# Mutating a nanobody against a Photobacterium single-stranded DNA-binding protein

Target sequence: MQNLLSIDGDLITCRVMSVRVKQGTNGPFGSINVVTQRRKNNPEYSQNNLNVSKYIYCDEYYWVNISGAIAKKLVQNPQGLNSGDELIIKYEAGQYIKTGDQYPIITMQAKSILLHITKVELDCLKHNFPKQRNYSSKHNQVSQYANVPQKYNSPPTDRWSSQPA

Starting nanobody: EVQLVESGGGLVQAGGSLRLSCAASGFTSRILLTTWYRQAPGKEREWVAAITYRGSTFYADSVKGRFTISRDNSKNTVYLQMNSLKPEDTAVYYCNVYELLPSGRLKNYWGQGTQVTVSS

Predicted starting complex, target first:
């Protein structure tokens, strides 16, 4: 069973818990609190106890820092990203040492939001799956890339793409 | 049975081009994001490019302007056109797909990889 929410290399698949953004003197900045899941071996699973699943999925919470174009869009439209939305974020890991500390603080810096599904869009996509559960033939050629119904569809443009200046 | 099959890798001289394909089959639900990753020997896996169900595309800075990701919905296939190849592009290239399940959760899949070798 594949993980539903996960960290894969420098991508994190997650759900938004909260968003903080403000305009600072050095430009807009902020952070997104997110939840993701990590697959772990179930400690109760064994050859002598097959009544439980081999794997369990544990929630893990992260703060993902935002700046630049992502933060600018959220300063301009704070409702552009909400609790319950799902994201796939391309991030870079980093670290810094506070003055006087010996140990670094590990950071996650968002570089791109590759996928953003709003709660409304997610509900729409769930309710509008094609009726091809009876796939016995390849003659069912409904594209898995079919669009979300219009009333729940966001504009065709990507909400998070930015052009270099 | 869900399958992702990469193809189109091979040996090419610097400055040349290759087109990778990622053919998806056995999916019963919607594919929302397809990405390409690569991994060179002794290095961490590196994200390369992505295309969303809406057709939006994203690229790593190291490949922007040289690589183009595209999709053919009729064949359930995503392509990575790689132009102006450099020896630094030598790696195994992996296709990665996010499927939206009926439950509303995303499920992730990886292909087996295809080798790209760029000689100087």
């Amino acid at each position: 069973m594949q993980n539903l929410l996960s960290i894969d290399g420098d991508l994190i698949t997650c759900r938004v818990m909260s968003v903080r953004v403000k305009q600072g003197t050095n430009g807009p900045f902020g952070s997104i609190n997110v939840v993701t899941q990590r697959r772990k071996n179930n400690p109760e699973y064994s050859q002598n106890n097959l009544n439980v699943s081999k794997y369990i999925y544990c929630d893990e919470y992260y703060w993902v820092n935002i700046s630049g174009a992502i933060a600018k869009k959220l300063v301009q439209n704070p409702q552009g990203l909400n609790s319950g939305d799902e994201l796939i974020i391309k991030y870079e890991a980093g670290q810094y040492i506070k003055t006087g500390d010996q140990y670094p603080i590990i950071t996650m810096q968002a570089k791109s939001i590759l996928l953003h599904i709003t709660k409304v869009e997610l509900d729409c996509l769930k309710h509008n799956f094609p009726k091809q559960r009876n796939y016995s033939s390849k003659h069912n050629q409904v594209s898995q890339y079919a669009n979300v119904p219009q009333k729940y569809n966001s504009p065709p443009t990507d909400r998070w793409s930015s052009q270099p200046a | 049975e869900v399958q992702l099959v990469e193809s189109g890798g091979g040996l090419v001289q610097a400055g040349g081009s290759l087109r990778l394909s990622c053919a998806a089959s056995g999916f019963t639900s919607r594919i929302l994001l397809t990405t390409w990753y690569r991994q060179a020997p002794g290095k961490e896996r590196e994200w390369v490019a992505a295309i969303t169900y809406r057709g939006s595309t994203f690229y790593a800075d190291s490949v922007k302007g040289r690589f183009t990701i595209s999709r053919d919905n009729s064949k359930n296939t995503v392509y990575l056109q790689m132009n102006s190849l450099k020896p630094e592009d030598t790696a195994v290239y992996y296709c990665n797909v996010y499927e939206l399940l009926p439950s509303g959760r995303l499920k992730n899949y990886w292909g087996q990889g295809t080798q790209v070798t760029v000689s100087s």

The site on this single-stranded DNA-binding protein spans strands bearing Ile88, Leu114 and Leu115, a helix bearing Glu121 and Leu125, and a loop around Tyr145. All structures and binding effects here are computed predictions, not measurements. Numbering is sequential along each chain rather than by an antibody scheme. Each round mutates the current lead, initially the starting nanobody.

## Round 1: Tyr53 to Asn

Q: Binder Tyr53, in CDR2, rests against target Leu115 and Val148. Does Asn confer improved predicted recognition?

A: No, predicted recognition worsens, and the mutation is dropped. The variant has no reliable placement. A small polar amide probably cannot cover these hydrophobic residues as the ring does.

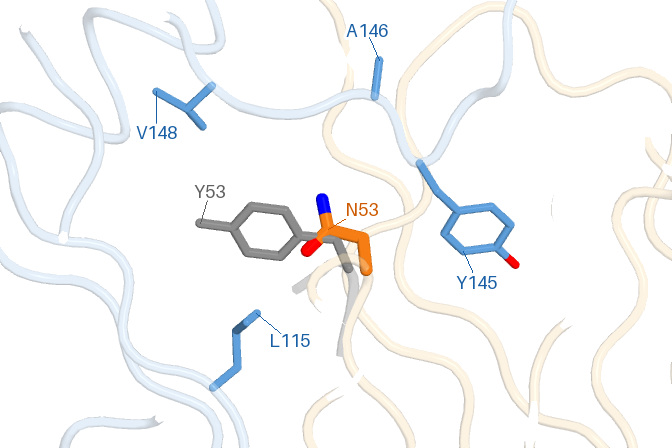
Tyr53 to Asn, overlaid on the earlier pose near target Leu115 and Val148, with the old side chain gray, the new one orange and target residues blue. These views use one predicted model apiece and draw its polar contacts as dashes; a bond that most other predictions lack is treated as absent in the text.

## Round 2: Thr52 to Leu and Tyr98 to Thr

Q: Binder Thr52 (CDR2) grazes target Leu114, while Tyr98 (CDR3) hydrogen-bonds to target Asp8 and touches Thr13 and Ile88. What is your verdict on Leu52 with Thr98: help, hindrance or neither?

A: A predicted hindrance, so neither is kept. No dependable pose emerges. Losing the tyrosine's reach could explain this, but the two effects cannot be separated.

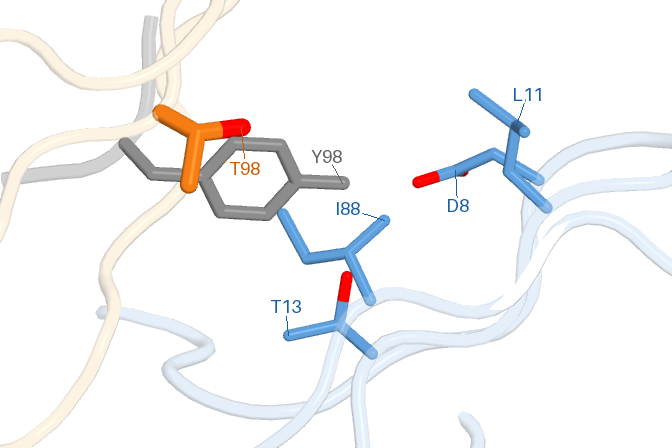
Tyr98 to Thr near target Asp8, Leu11, Thr13 and Ile88.

## Round 3: Leu33 to Lys

Q: Binder Leu33, in CDR1, meets target Ile88. Can you tell me whether Lys improves or worsens predicted binding?

A: It worsens it, and Leu stays. The complex becomes uncertain, plausibly because burying a charge against hydrophobic side chains is costly.

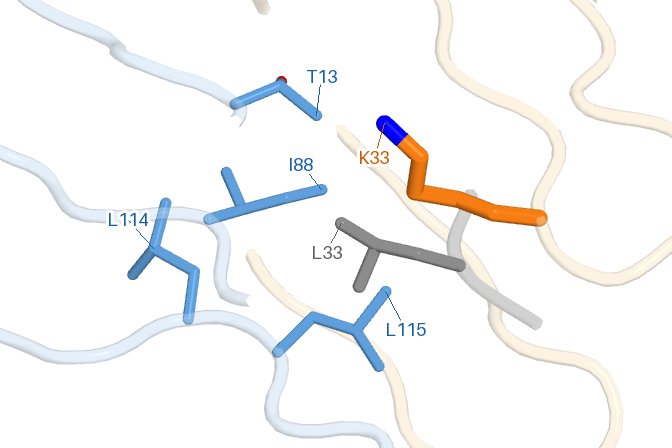
Leu33 to Lys near target Ile88, Leu114 and Leu115.

## Round 4: Asn108 to Lys

Q: Binder Asn108, in CDR3, only brushes target Gln2, Asn3 and Asp8. Does Lys improve predicted recognition?

A: No; predicted recognition is essentially unaffected, and Asn stays. Lys forms a salt bridge with target Asp8, while binder Arg30 loses a hydrogen bond to the target backbone. A bridge at the edge may be worth little, since water competes for both charges.

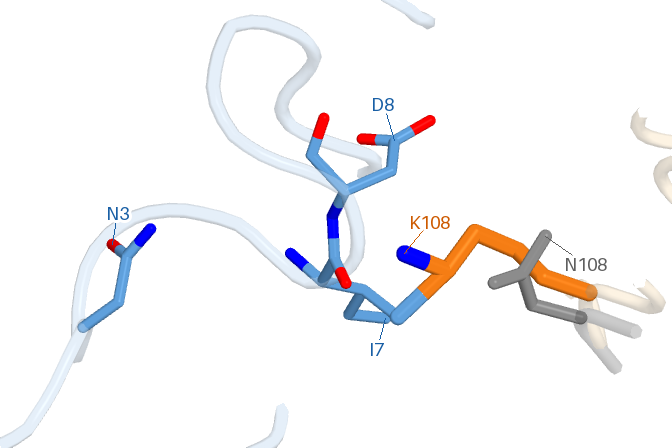
Asn108 to Lys near target Asn3, Ile7 and Asp8.

## Round 5: Ile31 to Tyr

Q: Binder Ile31, in CDR1, lies against target Gln144 and Tyr145 and shares a backbone hydrogen bond with Gln144. Is Tyr a help, a hindrance or neither?

A: A hindrance in the prediction, so Ile remains. The variant cannot be positioned with confidence. The ring may be too bulky where the two backbones approach.

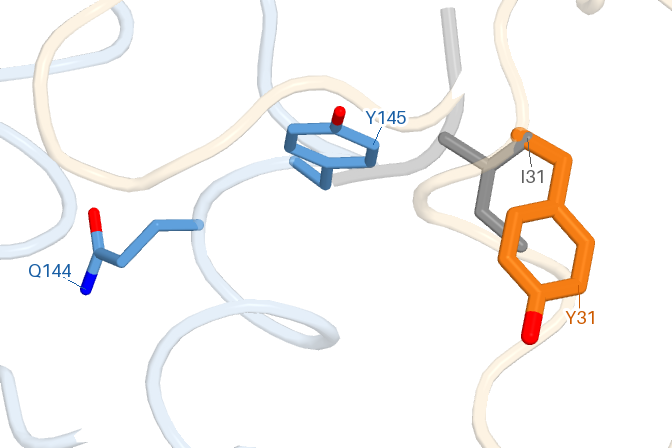
Ile31 to Tyr beside target Gln144 and Tyr145.

## Round 6: Leu32 to Met

Q: Binder Leu32, in CDR1, contacts target Leu115, Ile117 and Leu125. Does Met improve or worsen predicted binding?

A: It improves it, and this variant becomes the current lead. Met retains only target Ile117, and binder Arg30 leaves target Phe129, so the contacts do not explain the gain. A flexible, unbranched hydrophobic chain may simply fit more comfortably.

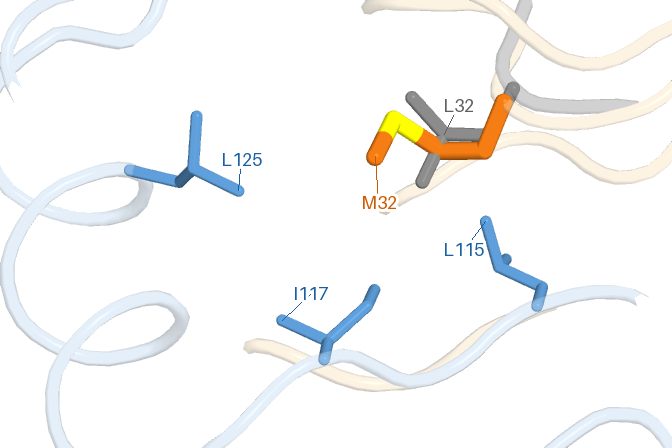
Leu32 to Met near target Leu115, Ile117 and Leu125.

## Round 7: Leu100 to Arg

Q: Binder Leu100, in CDR3, sits against target Leu122, Leu125 and Phe129. Does Arg confer better predicted recognition?

A: No, predicted recognition worsens, and Leu is retained. Arg touches target Ile117 and Leu125, the pose moves, and binder Phe27 loses its hold on target Gln144. This oily patch probably accommodates a charge poorly.

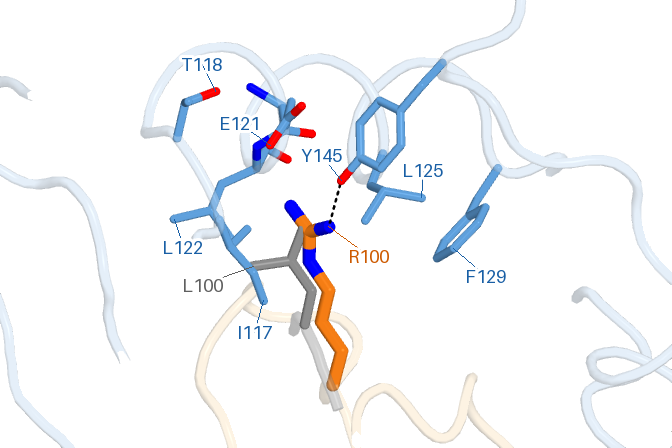
Leu100 to Arg near target Ile117, Leu122, Leu125 and Phe129.

## Round 8: Tyr98 to Arg and Leu106 to Phe

Q: In CDR3, binder Tyr98 now touches target Leu11 and Ile88, and Leu106 touches target Thr13, Ile88 and Leu115. What is your verdict on Arg98 with Phe106?

A: A large predicted hindrance; both are discarded. No trustworthy pose is found. Added charge, added bulk or both may disrupt the shared contact with target Ile88.

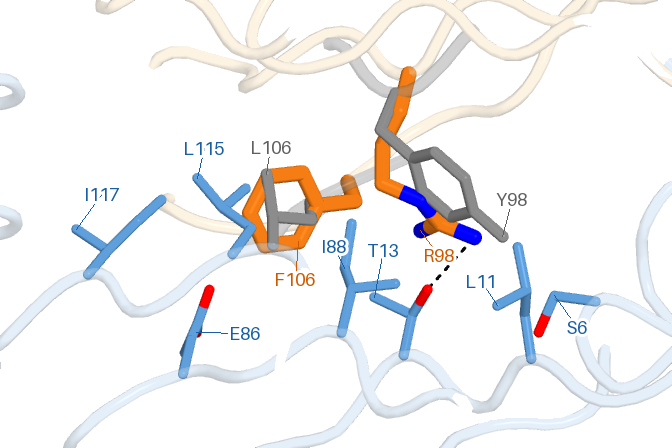
Tyr98 to Arg and Leu106 to Phe near target Leu11, Thr13, Ile88 and Leu115.

## Round 9: Met32 to Arg

Q: Binder Met32 leans on target Ile117. Can you tell me whether Arg improves or worsens modelled binding?

A: It worsens it, so Met stays. Arg meets target Leu115 instead, the nanobody shifts, and binder Phe27 and Arg30 lose hydrogen bonds to the target loop. Arg is flexible too, so hydrophobicity seems to matter here.

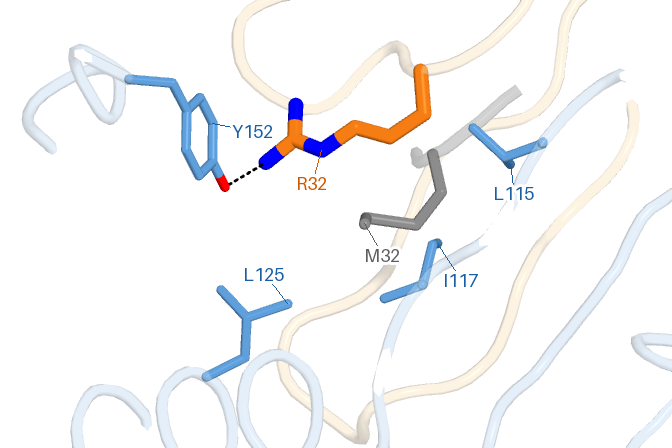
Met32 to Arg near target Leu115, Ile117 and Leu125.

## Round 10: Asn108 to Glu

Q: Binder Asn108 now just skims target Asn3. Does Glu improve predicted recognition?

A: No; predicted recognition is about the same, and the current lead stands. Glu makes only glancing contact with target Gln2. With either charge tolerated, this position appears peripheral.

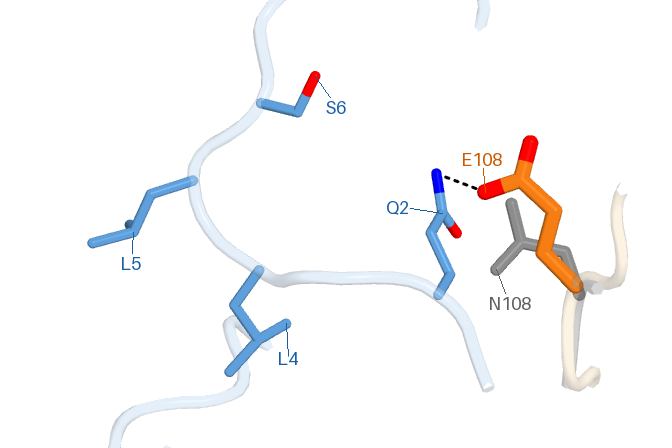
Asn108 to Glu near target Gln2 and Leu4.

## Round 11: Arg54 to Tyr

Q: Binder Arg54, in CDR2, touches target Pro156 in the current lead. Is Tyr a help, a hindrance or neither?

A: A predicted hindrance, so Arg stays. Tyr keeps that contact, but others vanish, including binder Tyr53 with target Leu115. Charge may matter, since Arg54 pairs with target Glu121 in the starting design, though the local contacts leave the cause unclear.

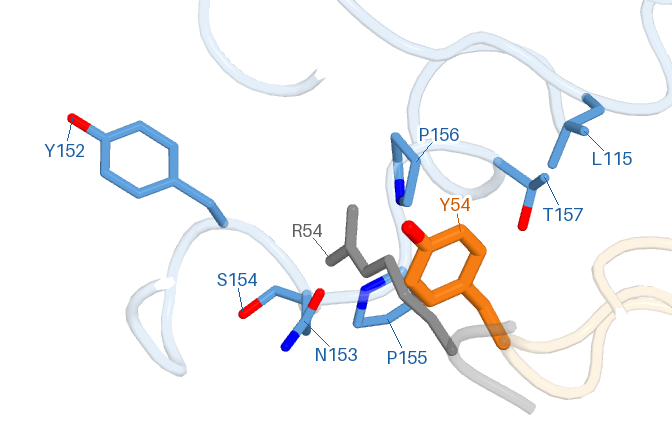
Arg54 to Tyr near target Pro155 and Pro156.

## Round 12: Arg30 to Pro and Asn108 to Asp

Q: Binder Arg30, in CDR1, contacts target Leu125 and Val148 and hydrogen-bonds to the Asn147 backbone; binder Asn108 hardly reaches target Asn3. Do Pro30 and Asp108 together improve or worsen predicted binding?

A: They improve it, and both enter the current lead. The pose adjusts, Pro30 meets target Phe129 and Ala146, and binder Ile31 gains backbone hydrogen bonds to target Gln144 and Ala146. Asp108 has no stable partner. Proline may stiffen CDR1 favorably, but neither mutation is tested alone.

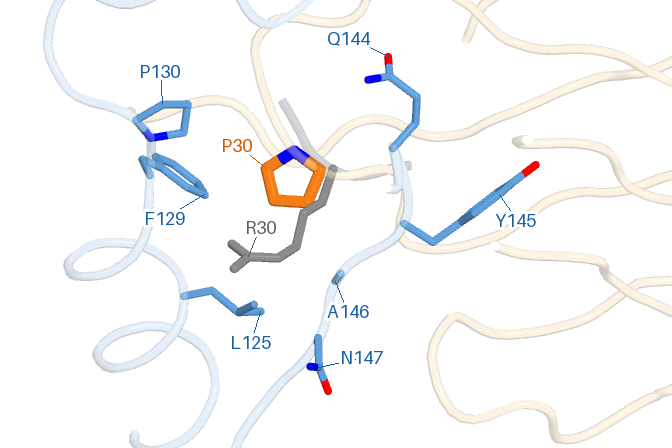
Arg30 to Pro near target Leu125, Phe129, Ala146 and Asn147.

## Round 13: Tyr98 to Val

Q: Binder Tyr98 spans target Leu11, Thr13 and Ile88. Does Val confer improved predicted recognition?

A: No, predicted recognition worsens sharply, and Tyr remains. Val reaches only target Ile88, which binder Leu106 no longer touches. Hydrophobicity alone seems insufficient without the ring's breadth, consistent with both earlier variants that replace this tyrosine.

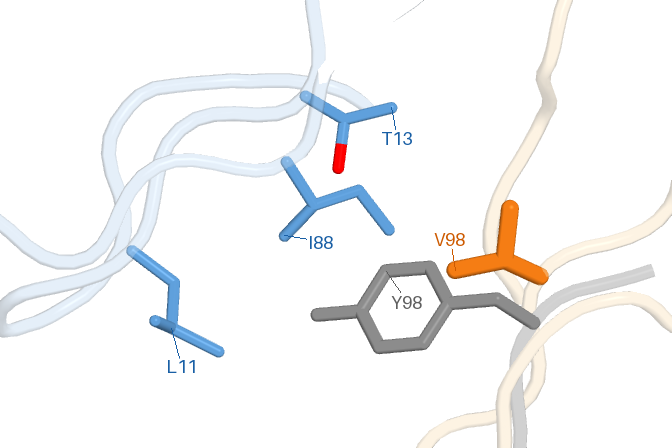
Tyr98 to Val near target Leu11, Thr13 and Ile88.

## Round 14: Tyr53 to Arg

Q: Binder Tyr53 now contacts target Leu115 and Ala146 and hydrogen-bonds to Glu121. What is your verdict on Arg?

A: A major predicted hindrance, and it is rejected. The variant has no convincing pose, despite the nearby acid. As with Asn, the likely problem is losing an aromatic face against hydrophobic residues.

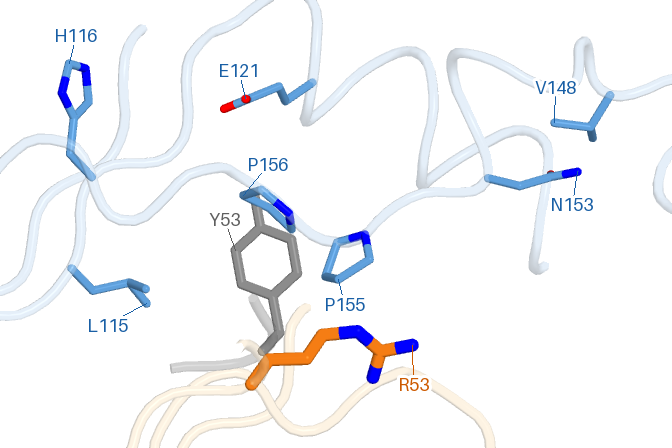
Tyr53 to Arg near target Leu115, Glu121 and Val148.

## Round 15: Thr52 to Asn

Q: Binder Thr52 now rests against target Leu115. Can you tell me whether Asn improves or worsens predicted binding?

A: It improves it, and Asn joins the current lead. It hydrogen-bonds to target Asp158 and the Leu114 backbone, while binder Phe58 gains contact with target Ile113. The amide appears to suit these polar partners, which the Leu tried earlier could not hydrogen-bond through its side chain.

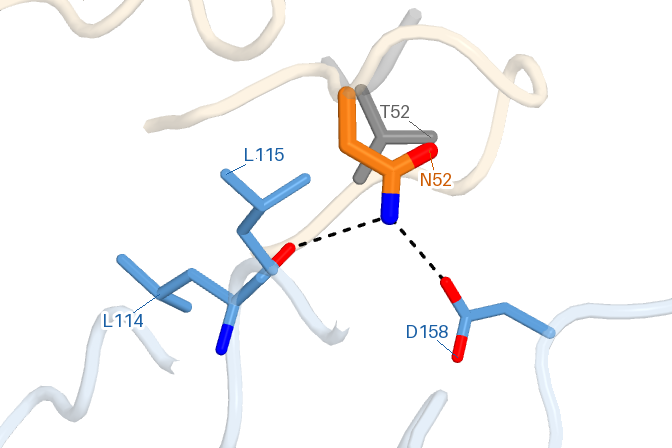
Thr52 to Asn near target Leu114, Leu115 and Asp158.

## The resulting design

Best overall sequence: EVQLVESGGGLVQAGGSLRLSCAASGFTSPIMLTTWYRQAPGKEREWVAAINYRGSTFYADSVKGRFTISRDNSKNTVYLQMNSLKPEDTAVYYCNVYELLPSGRLKDYWGQGTQVTVSS

It carries Arg30 to Pro, Leu32 to Met, Thr52 to Asn and Asn108 to Asp. Its predicted binding is far better than the start's, with moderate confidence in the modelled interface.

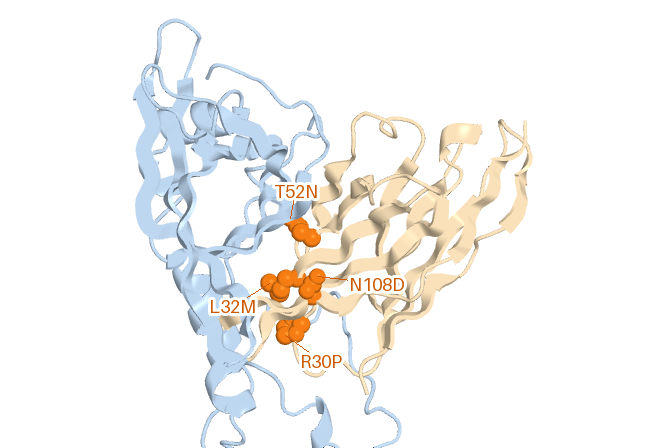
The whole final complex, with the target pale blue, the binder pale orange and side chains differing from the start as orange spheres.

## What this target wants from a binder

The predictions favor hydrophobic coverage of the target's strands and helix: binder Met32 against Leu115 and Ile117, binder Leu33 against Ile88, and binder Leu100 against Leu122, Leu125 and Phe129. They also favor two binder tyrosines, Tyr98 across target Leu11 and Ile88, and Tyr53 against target Leu115 and Val148 with a hydrogen bond to Glu121.

Along the target loop at Gln144 and Tyr145, they favor binder Ile31 over a bulky ring, and Pro30, at least alongside Asp108. Polar groups do well where they have partners: binder Asn52 with target Asp158 and the Leu114 backbone, and binder Arg54 with target Glu121.

The predictions argue against positive charge at binder positions 32, 33, 53 and 100, and against shrinking either tyrosine. Changing the charge at position 108 alone appears to offer little.